The site on this target, a DnaA ATPase domain-containing protein from an uncultured Veillonella species, poses a problem of mixed chemistry. Its helices expose aliphatic side chains right beside charged ones, several of them arginines, so a partner has to cover nonpolar surface without stranding a charge.

Target sequence: MNTNKNTESTMVSKVALEDNMKDAVADVSSRLRELDYNPMILHGKADRTGQFLEQLKVYEADTIANWNIMEITGDILAKEYTDSVTYGHVADFMERFVKIDRLIVTNFDYVLEQADELEQRAIVRIITALRQNMRQIILTIEDDVLAYEANAIQDMIDLLNNATEVGIK

Starting binder, a helical miniprotein of 83 residues: MTPEEIELKEQAEDNFLYLQFARRRFPDASPAVQDLFDRLDQALKAFRQGPPGQYAPLLEDIERLADELKAQIRRDQAEAARR

Here is the predicted structure of the unmutated complex.
Amino acid sequence: MNTNKNTESTMVSKVALEDNMKDAVADVSSRLRELDYNPMILHGKADRTGQFLEQLKVYEADTIANWNIMEITGDILAKEYTDSVTYGHVADFMERFVKIDRLIVTNFDYVLEQADELEQRAIVRIITALRQNMRQIILTIEDDVLAYEANAIQDMIDLLNNATEVGIK
Amino acid sequence: MTPEEIELKEQAEDNFLYLQFARRRFPDASPAVQDLFDRLDQALKAFRQGPPGQYAPLLEDIERLADELKAQIRRDQAEAARR
Repeated sequence: MNTNKNTESTMVSKVALEDNMKDAVADVSSRLRELDYNPMILHGKADRTGQFLEQLKVYEADTIANWNIMEITGDILAKEYTDSVTYGHVADFMERFVKIDRLIVTNFDYVLEQADELEQRAIVRIITALRQNMRQIILTIEDDVLAYEANAIQDMIDLLNNATEVGIK
Repeated sequence: MTPEEIELKEQAEDNFLYLQFARRRFPDASPAVQDLFDRLDQALKAFRQGPPGQYAPLLEDIERLADELKAQIRRDQAEAARR
């Protein structure tokens, strides 16, 4: 059990643009329309991926003006699911995602490192349902996905293996 | 709650998501599909109201209706694609 098993079994498509965030935003916007890059992982430090998402919002303002976009942190997403189970309103919680055109989960590192198995399974179900219904998913991650495989459940690893990673510097 | 009961509850949640997306994707669905939407919705409500000891038979009803719904949607789509 070491890094060698992951380099042979985990393949994530990677795109990195180092020098010009404006051009990277335009490229990502173009690729999001193709849905073959769904889910998309923005890989970089939180302040950089946050800046990227703000510039993307400005770049796409006219194109997606009427879209329902949910942006939520991974820890809040997990907590809201657990609260919905505890207080008996899981159906209402799940229905929140049916209307959205794009889900943005920032600090997805929390989900991979800290969320329990039930929370991870629920998040996999939500993302899978969104993807199957042609809705866009963007996840932000600071560290290499491989760093989290010890805590991530297999269904989550499978989900991420079908994602496209974009490096944000 | 046992691991089995949790798994059954999660499967019901998955079917609930499927139903909500399907209703939205096919708002002008045939009467047959609309009837299955309503029946699956009622089965899901019964599951949410039932005790954990009833989860297994209630989920069996849900899965049967979901399979029928998926099949009817495929038939409608195939018929629309023909001419």

All structures and binding effects here come from computation, not experiment. Each design is made from, and compared with, the best one so far, called the parent sequence. Mutated residues belong to the binder and sit in its first helix unless noted; the residues they touch belong to the target.

## Design 1: E10N+Q20M+R48Q

In the starting binder, Glu10 forms salt bridges with target Arg121 and Arg125, Gln20 rests on Val98, and Arg48, in the second helix, lies against Ala91. Under E10N+Q20M+R48Q, the interface is predicted to become much weaker. No reliable binding pose emerges. Asparagine cannot neutralize the arginines, which may matter, but the three effects cannot be separated.

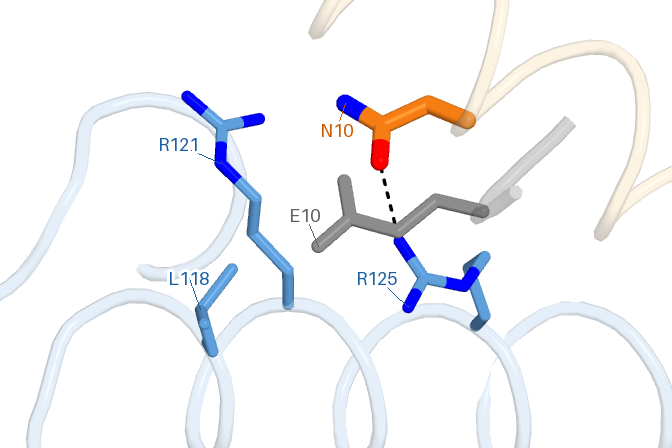
E10N near target Leu118, Arg121 and Arg125, with the old side chain gray, the new one orange and target residues blue. In every panel, a dashed line is a polar contact in that particular model; the description keeps to bonds found in a majority of the models.

## Design 2: Q20L

The polar Gln20 touches only target Val98. Within the binder, the Q20L change increases predicted affinity. Leu20 reaches Met94 and Glu95 as well as Val98, while binder Phe16 gains Glu95 and binder Leu17 gains Arg125 and Ala129. Leucine probably covers this nonpolar patch without the cost of stripping water from an amide. This design becomes the parent sequence.

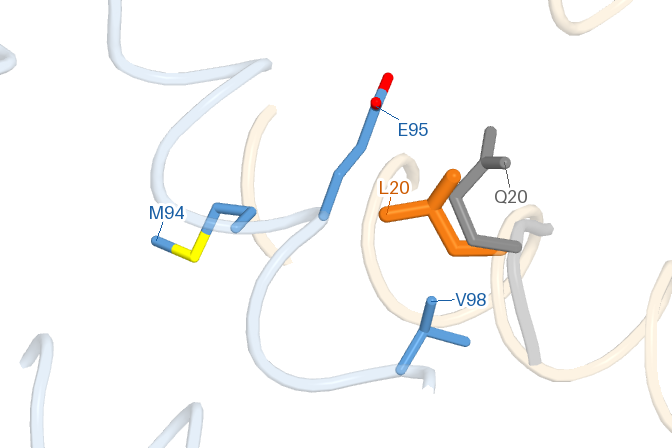
Q20L with target Met94, Glu95 and Val98.

## Design 3: R24Y

Arg24 lies against target Val98 and Lys99, close to the like charge of Arg135. Where R24Y is made, predicted affinity is essentially preserved. Tyr24 keeps both contacts and removes the charge pairing. Binder Asp14 gains a salt bridge to Arg125, and binder Phe16 loses Glu95. Any repulsion was apparently cheap, and the mutation is set aside.

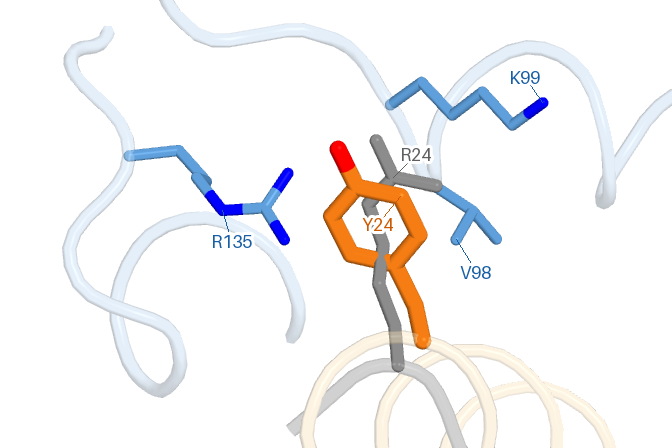
R24Y with target Val98, Lys99 and Arg135.

## Design 4: D14N+F16W+L20K

Asp14 touches target Arg125, Phe16 covers Ala91, Met94 and Glu95, and Leu20 covers Met94, Glu95 and Val98. The computed verdict on D14N+F16W+L20K is a large loss. The binder has no dependable placement. Removing an acid near arginine, enlarging a packed ring and putting a charge on nonpolar surface could each contribute.

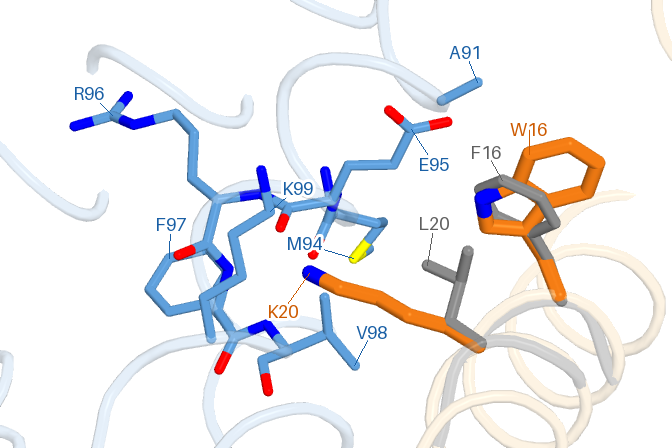
L20K and F16W overlaid on the parent's pose, near target Ala91, Met94, Glu95 and Val98.

## Design 5: K9V+L17M+L20I

Lys9 only grazes target Val85, Leu17 sits on Met94, Arg125 and Ala129, and Leu20 spans Met94, Glu95 and Val98. For this binder, K9V+L17M+L20I is predicted to hinder binding severely. The pose becomes uncertain even though both leucine replacements are hydrophobic. Side-chain shape may matter, or valine and isoleucine, which branch next to the backbone, may weaken the helix.

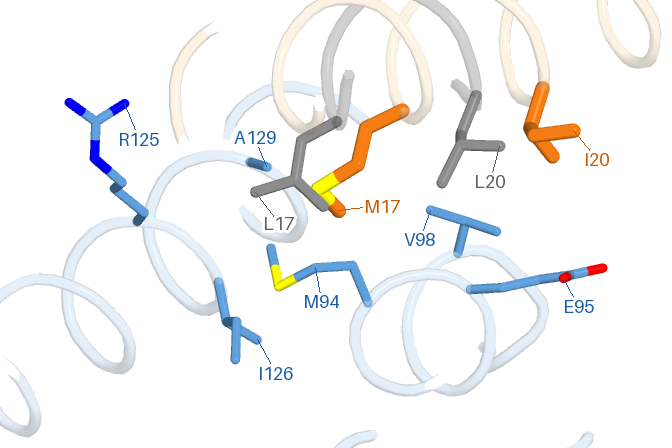
L17M and L20I near target Met94, Val98, Arg125 and Ala129.

## Design 6: E13T+F16L+Q34H

Glu13 hydrogen-bonds to target Tyr81, forms a salt bridge with Arg125 and touches Val90 and Met94. Phe16 covers Ala91, Met94 and Glu95, while Gln34, in the second helix, has no lasting contact. In summary, E13T+F16L+Q34H is a major predicted setback.

Thr13 merely touches Arg125, Leu16 keeps Ala91 and Met94, and His34 stays off the interface. Binder Arg48 leaves Ala91, although binder Ile6 reaches Arg121 and Asp14 pairs with Arg125. The lost polar bonds of Glu13 are a plausible cause.

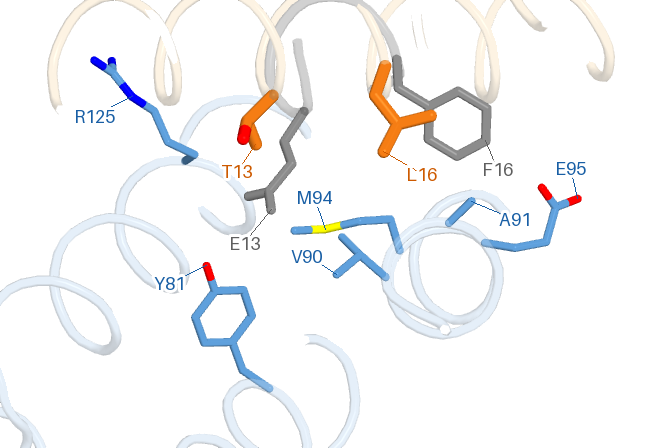
E13T and F16L near target Tyr81, Ala91, Met94 and Arg125.

## Design 7: E13M+D14P+L17D

Glu13 bonds to target Tyr81 and Arg125, and Asp14 and Leu17 also touch Arg125, with Leu17 extending to Met94 and Ala129. Under E13M+D14P+L17D, the modelled interface becomes far weaker. No credible complex results. Methionine cannot form a salt bridge, proline disrupts helices, and aspartate is costly to bury, so there are several suspects.

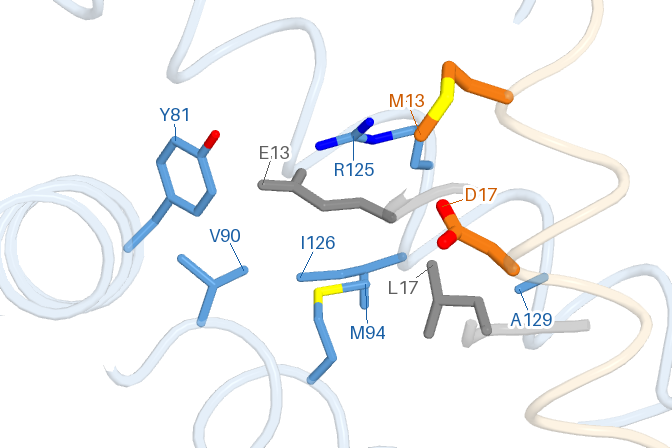
L17D and E13M near target Tyr81, Met94, Arg125 and Ala129.

## Design 8: E13T

Here only Glu13, the partner of target Tyr81 and Arg125, changes. Within the binder, E13T sharply decreases predicted affinity. Thr13 retains just a contact with Met94, and a new salt bridge from binder Asp14 to Arg125 does not make up the difference. In this parent sequence, glutamate's reach and charge appear important, and their loss could be enough to explain design 6.

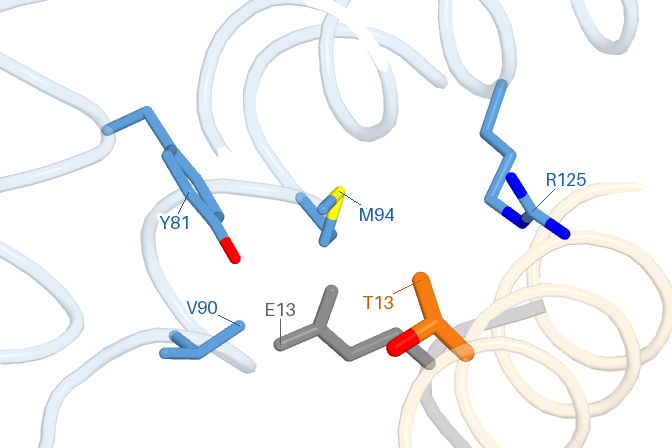
E13T with target Tyr81, Val90, Met94 and Arg125.

## Design 9: E10W+L17I+L20N

Glu10 pairs with target Arg121 and Arg125, and Leu17 and Leu20 both rest on Met94. Where E10W+L17I+L20N is made, computed affinity slips a long way. The binder cannot be placed with confidence. As in design 1, position 10 loses its charge, but the reshaped and more polar leucine patch could equally be responsible.

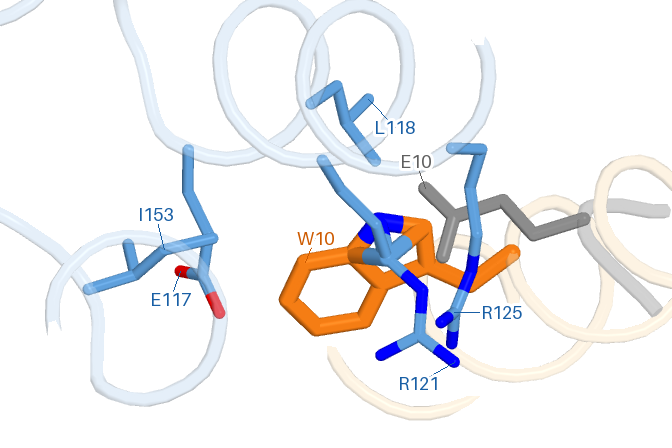
E10W near target Leu118, Arg121 and Arg125.

## Design 10: E13W+F16L+L17K

Glu13, Phe16 and Leu17 all touch target Met94, and Glu13 also bonds to Tyr81 and Arg125. For E13W+F16L+L17K, the predicted verdict is a heavy loss. The binder adopts a different pose, in which Trp13 and Leu16 have no stable contacts and Lys17 touches Val98 and pairs with Glu95. That salt bridge seems a poor substitute for the original packing.

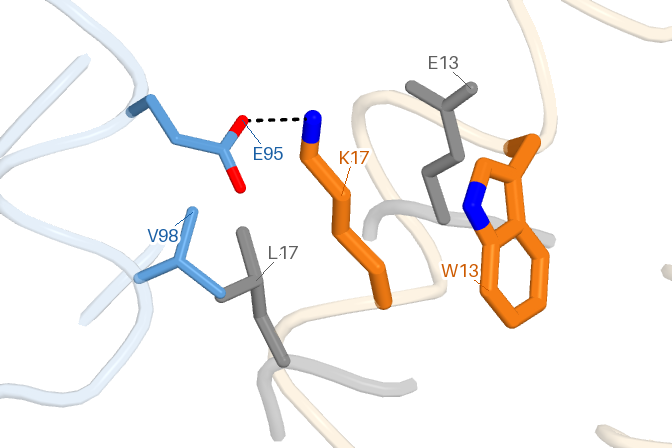
L17K and E13W with the two binders overlaid, near target Glu95 and Val98.

## Design 11: R25K

Arg25 makes no consistent contact with the target. For this binder, R25K is predicted to be about binding-neutral. Lys25 also stays clear, as suits a swap that conserves charge away from the interface. The parent sequence still carries only Q20L.

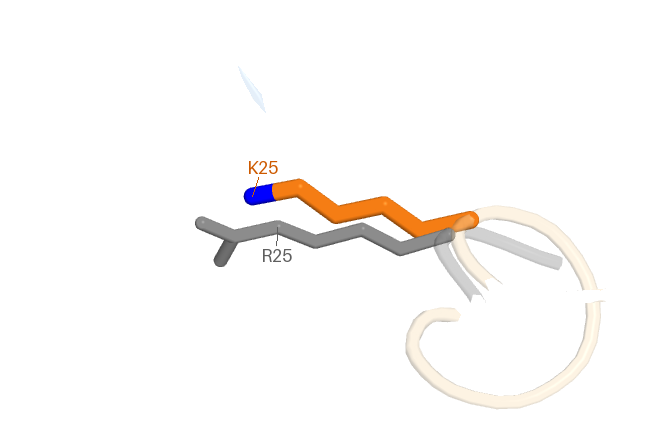
R25K, with no target residue near enough to draw.

## Design 12: E10D+E13T+R24Y

Glu10 pairs with target Arg121 and Arg125, Glu13 bonds to Tyr81 and Arg125, and Arg24 touches Val98 and Lys99. Taken together, E10D+E13T+R24Y is a predicted improvement and becomes the parent sequence.

Asp10 keeps both salt bridges, though it lies near target Asp155. Thr13 touches Arg125, and Tyr24 keeps Val98 and Lys99. Elsewhere in the binder, Met1 reaches Leu118, Ile6 reaches Arg121 and Asp14 pairs with Arg125, while Phe16 loses Glu95 and Arg48 slips from Ala91.

Alone, E13T was predicted to be very harmful and R24Y neutral, so context matters. Shortening positions 10 and 13 together might seat the helix better. However, E10D is never tried alone, and similar Ile6 and Asp14 contacts appear in design 6, so the contacts do not fully explain the gain.

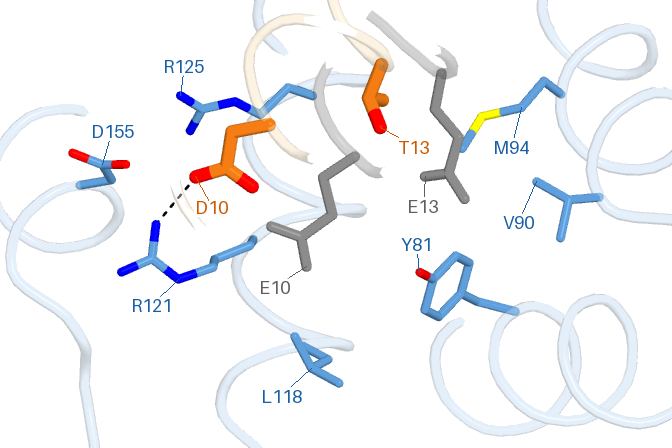
E10D and E13T near target Tyr81, Arg121, Arg125 and Asp155.

## Design 13: F21G

Phe21 nestles among target Val98, Ala129, Leu130, Asn133 and Arg135. Under F21G, the interface is expected to become much weaker. Gly21 only brushes Val98 and Asn133, and the pose shifts. Binder Met1, Ile6 and Leu20 lose Leu118, Arg121 and Met94, respectively. The ring probably anchors the whole helix, although glycine's flexibility may add to the damage.

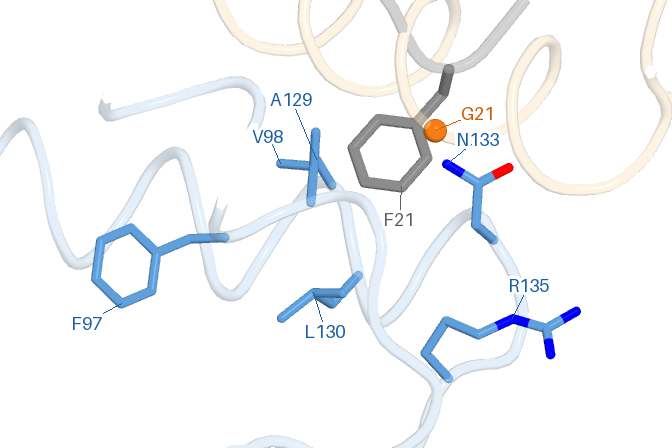
F21G with target Val98, Ala129, Leu130, Asn133 and Arg135.

## Design 14: L17R+L20E+F21M

Leu17 touches target Met94, Arg125, Ile126 and Ala129, Leu20 spans Met94, Glu95 and Val98, and Phe21 fills the hollow by Leu130. Within the binder, L17R+L20E+F21M greatly decreases predicted affinity. No trustworthy pose remains. In the parent's arrangement, each new charge would face a like one, Arg125 or Glu95, and the ring is gone too; any of these could be responsible.

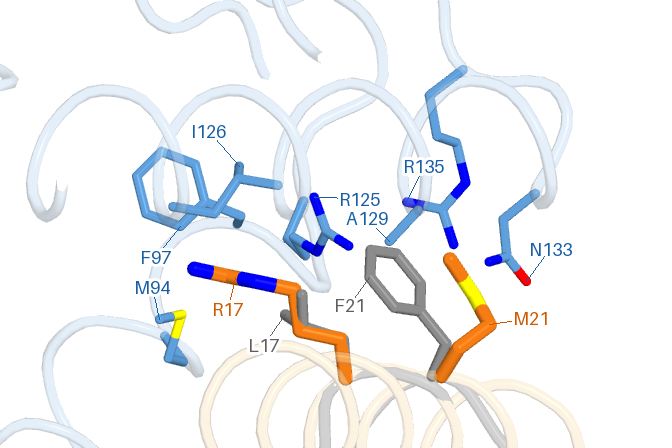
F21M and L17R overlaid on the parent's pose, near target Met94, Arg125, Ala129 and Asn133.

## Design 15: F16L+R48F+L59N

Phe16 covers target Ala91 and Met94. Arg48, in the second helix, scarcely reaches Ala91, and Leu59, in the third, has no regular contact. Where F16L+R48F+L59N is made, predicted affinity climbs, giving a new parent sequence.

Leu16 adds Val90 to its contacts, and Phe48 also settles on Val90. Asn59 stays off the interface, and binder Met1 loses Leu118. Better nonpolar cover of Val90 is a reasonable explanation, but no single mutation can be credited. F16L also appeared in designs 6 and 10, with different companions and opposite results.

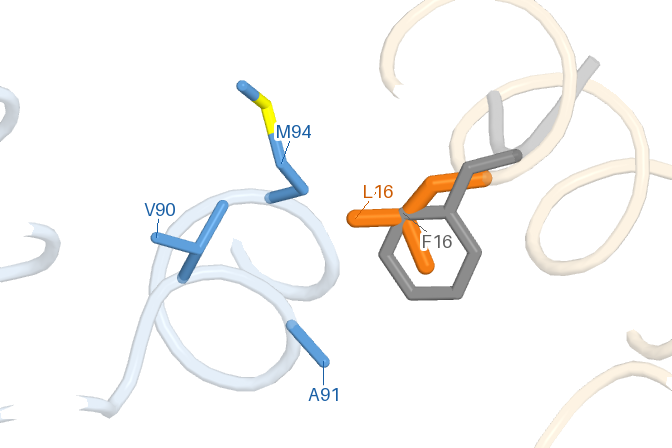
F16L with target Val90, Ala91 and Met94.

## Design 16: Y24W

Tyr24 lies against target Val98 and Lys99. The computed verdict on Y24W is roughly neutral. Trp24 touches the same residues, so the larger ring seems to find nothing more to cover. The parent sequence keeps tyrosine.

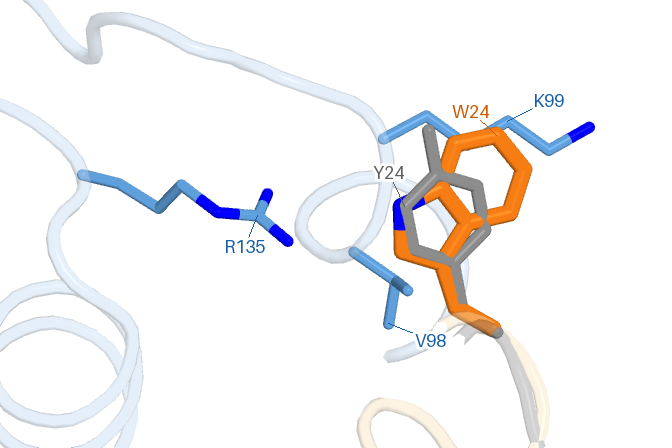
Y24W with target Val98, Lys99 and Arg135.

## Design 17: I6L+L16S+F21M

Ile6 touches target Leu118 and Arg121, Leu16 covers Val90, Ala91 and Met94, and Phe21 occupies the hollow between Val98 and Leu130. For this binder, I6L+L16S+F21M is predicted to hinder binding greatly. The complex loses any well-defined pose. Serine likely leaves nonpolar surface bare, and methionine may not replace a rigid ring, but neither is tested alone.

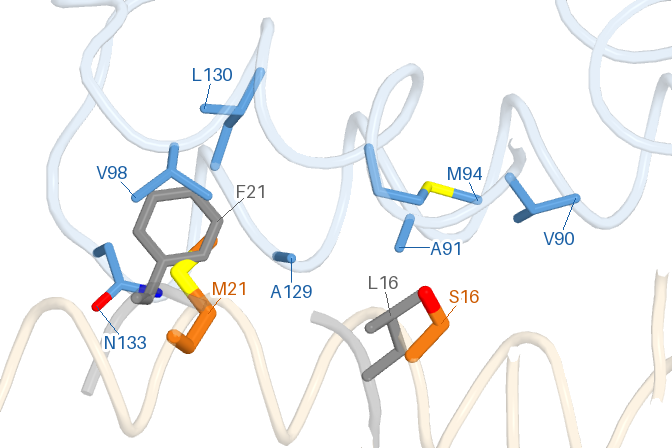
F21M and L16S near target Val90, Met94, Val98 and Leu130.

## What the target favors

The best design overall is design 15, which carries E10D+E13T+F16L+Q20L+R24Y+R48F+L59N. It is predicted to bind far better than the starting binder, with a confidently modelled interface.

Final sequence: MTPEEIELKDQATDNLLYLLFARYRFPDASPAVQDLFDRLDQALKAFFQGPPGQYAPLNEDIERLADELKAQIRRDQAEAARR

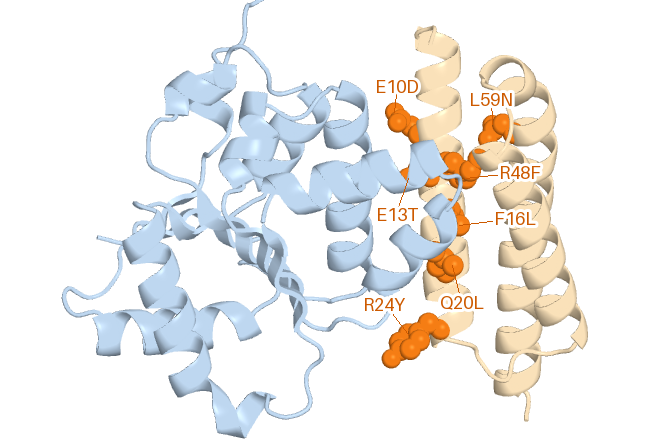
The final complex, with the target pale blue, the binder pale orange and side chains that differ from the start as orange spheres.

The predictions favor a continuous hydrophobic stripe on the binder's first helix. Leucines at 16, 17 and 20 surround target Met94, with Phe48 from the second helix joining in at Val90 and Phe21 anchoring beside Val98, Ala129 and Leu130. The evidence is most direct for Leu20 and Phe21, the stripe positions changed singly.

Further along, the predictions favor acids at binder positions 10 and 14, facing target Arg121 and Arg125, with Ile6 against Leu118. Position 13 depends on context: threonine is favored only in combination with Asp10 and Tyr24. Position 24 tolerates arginine or a large aromatic residue, and position 25 accepts either arginine or lysine.

The changes to avoid are removing the ring at 21, shortening Glu13 on its own and, on evidence from combined mutations only, neutralizing 10 or 14, reshaping the leucines at 17 and 20, or placing polar or charged side chains in the hydrophobic stripe.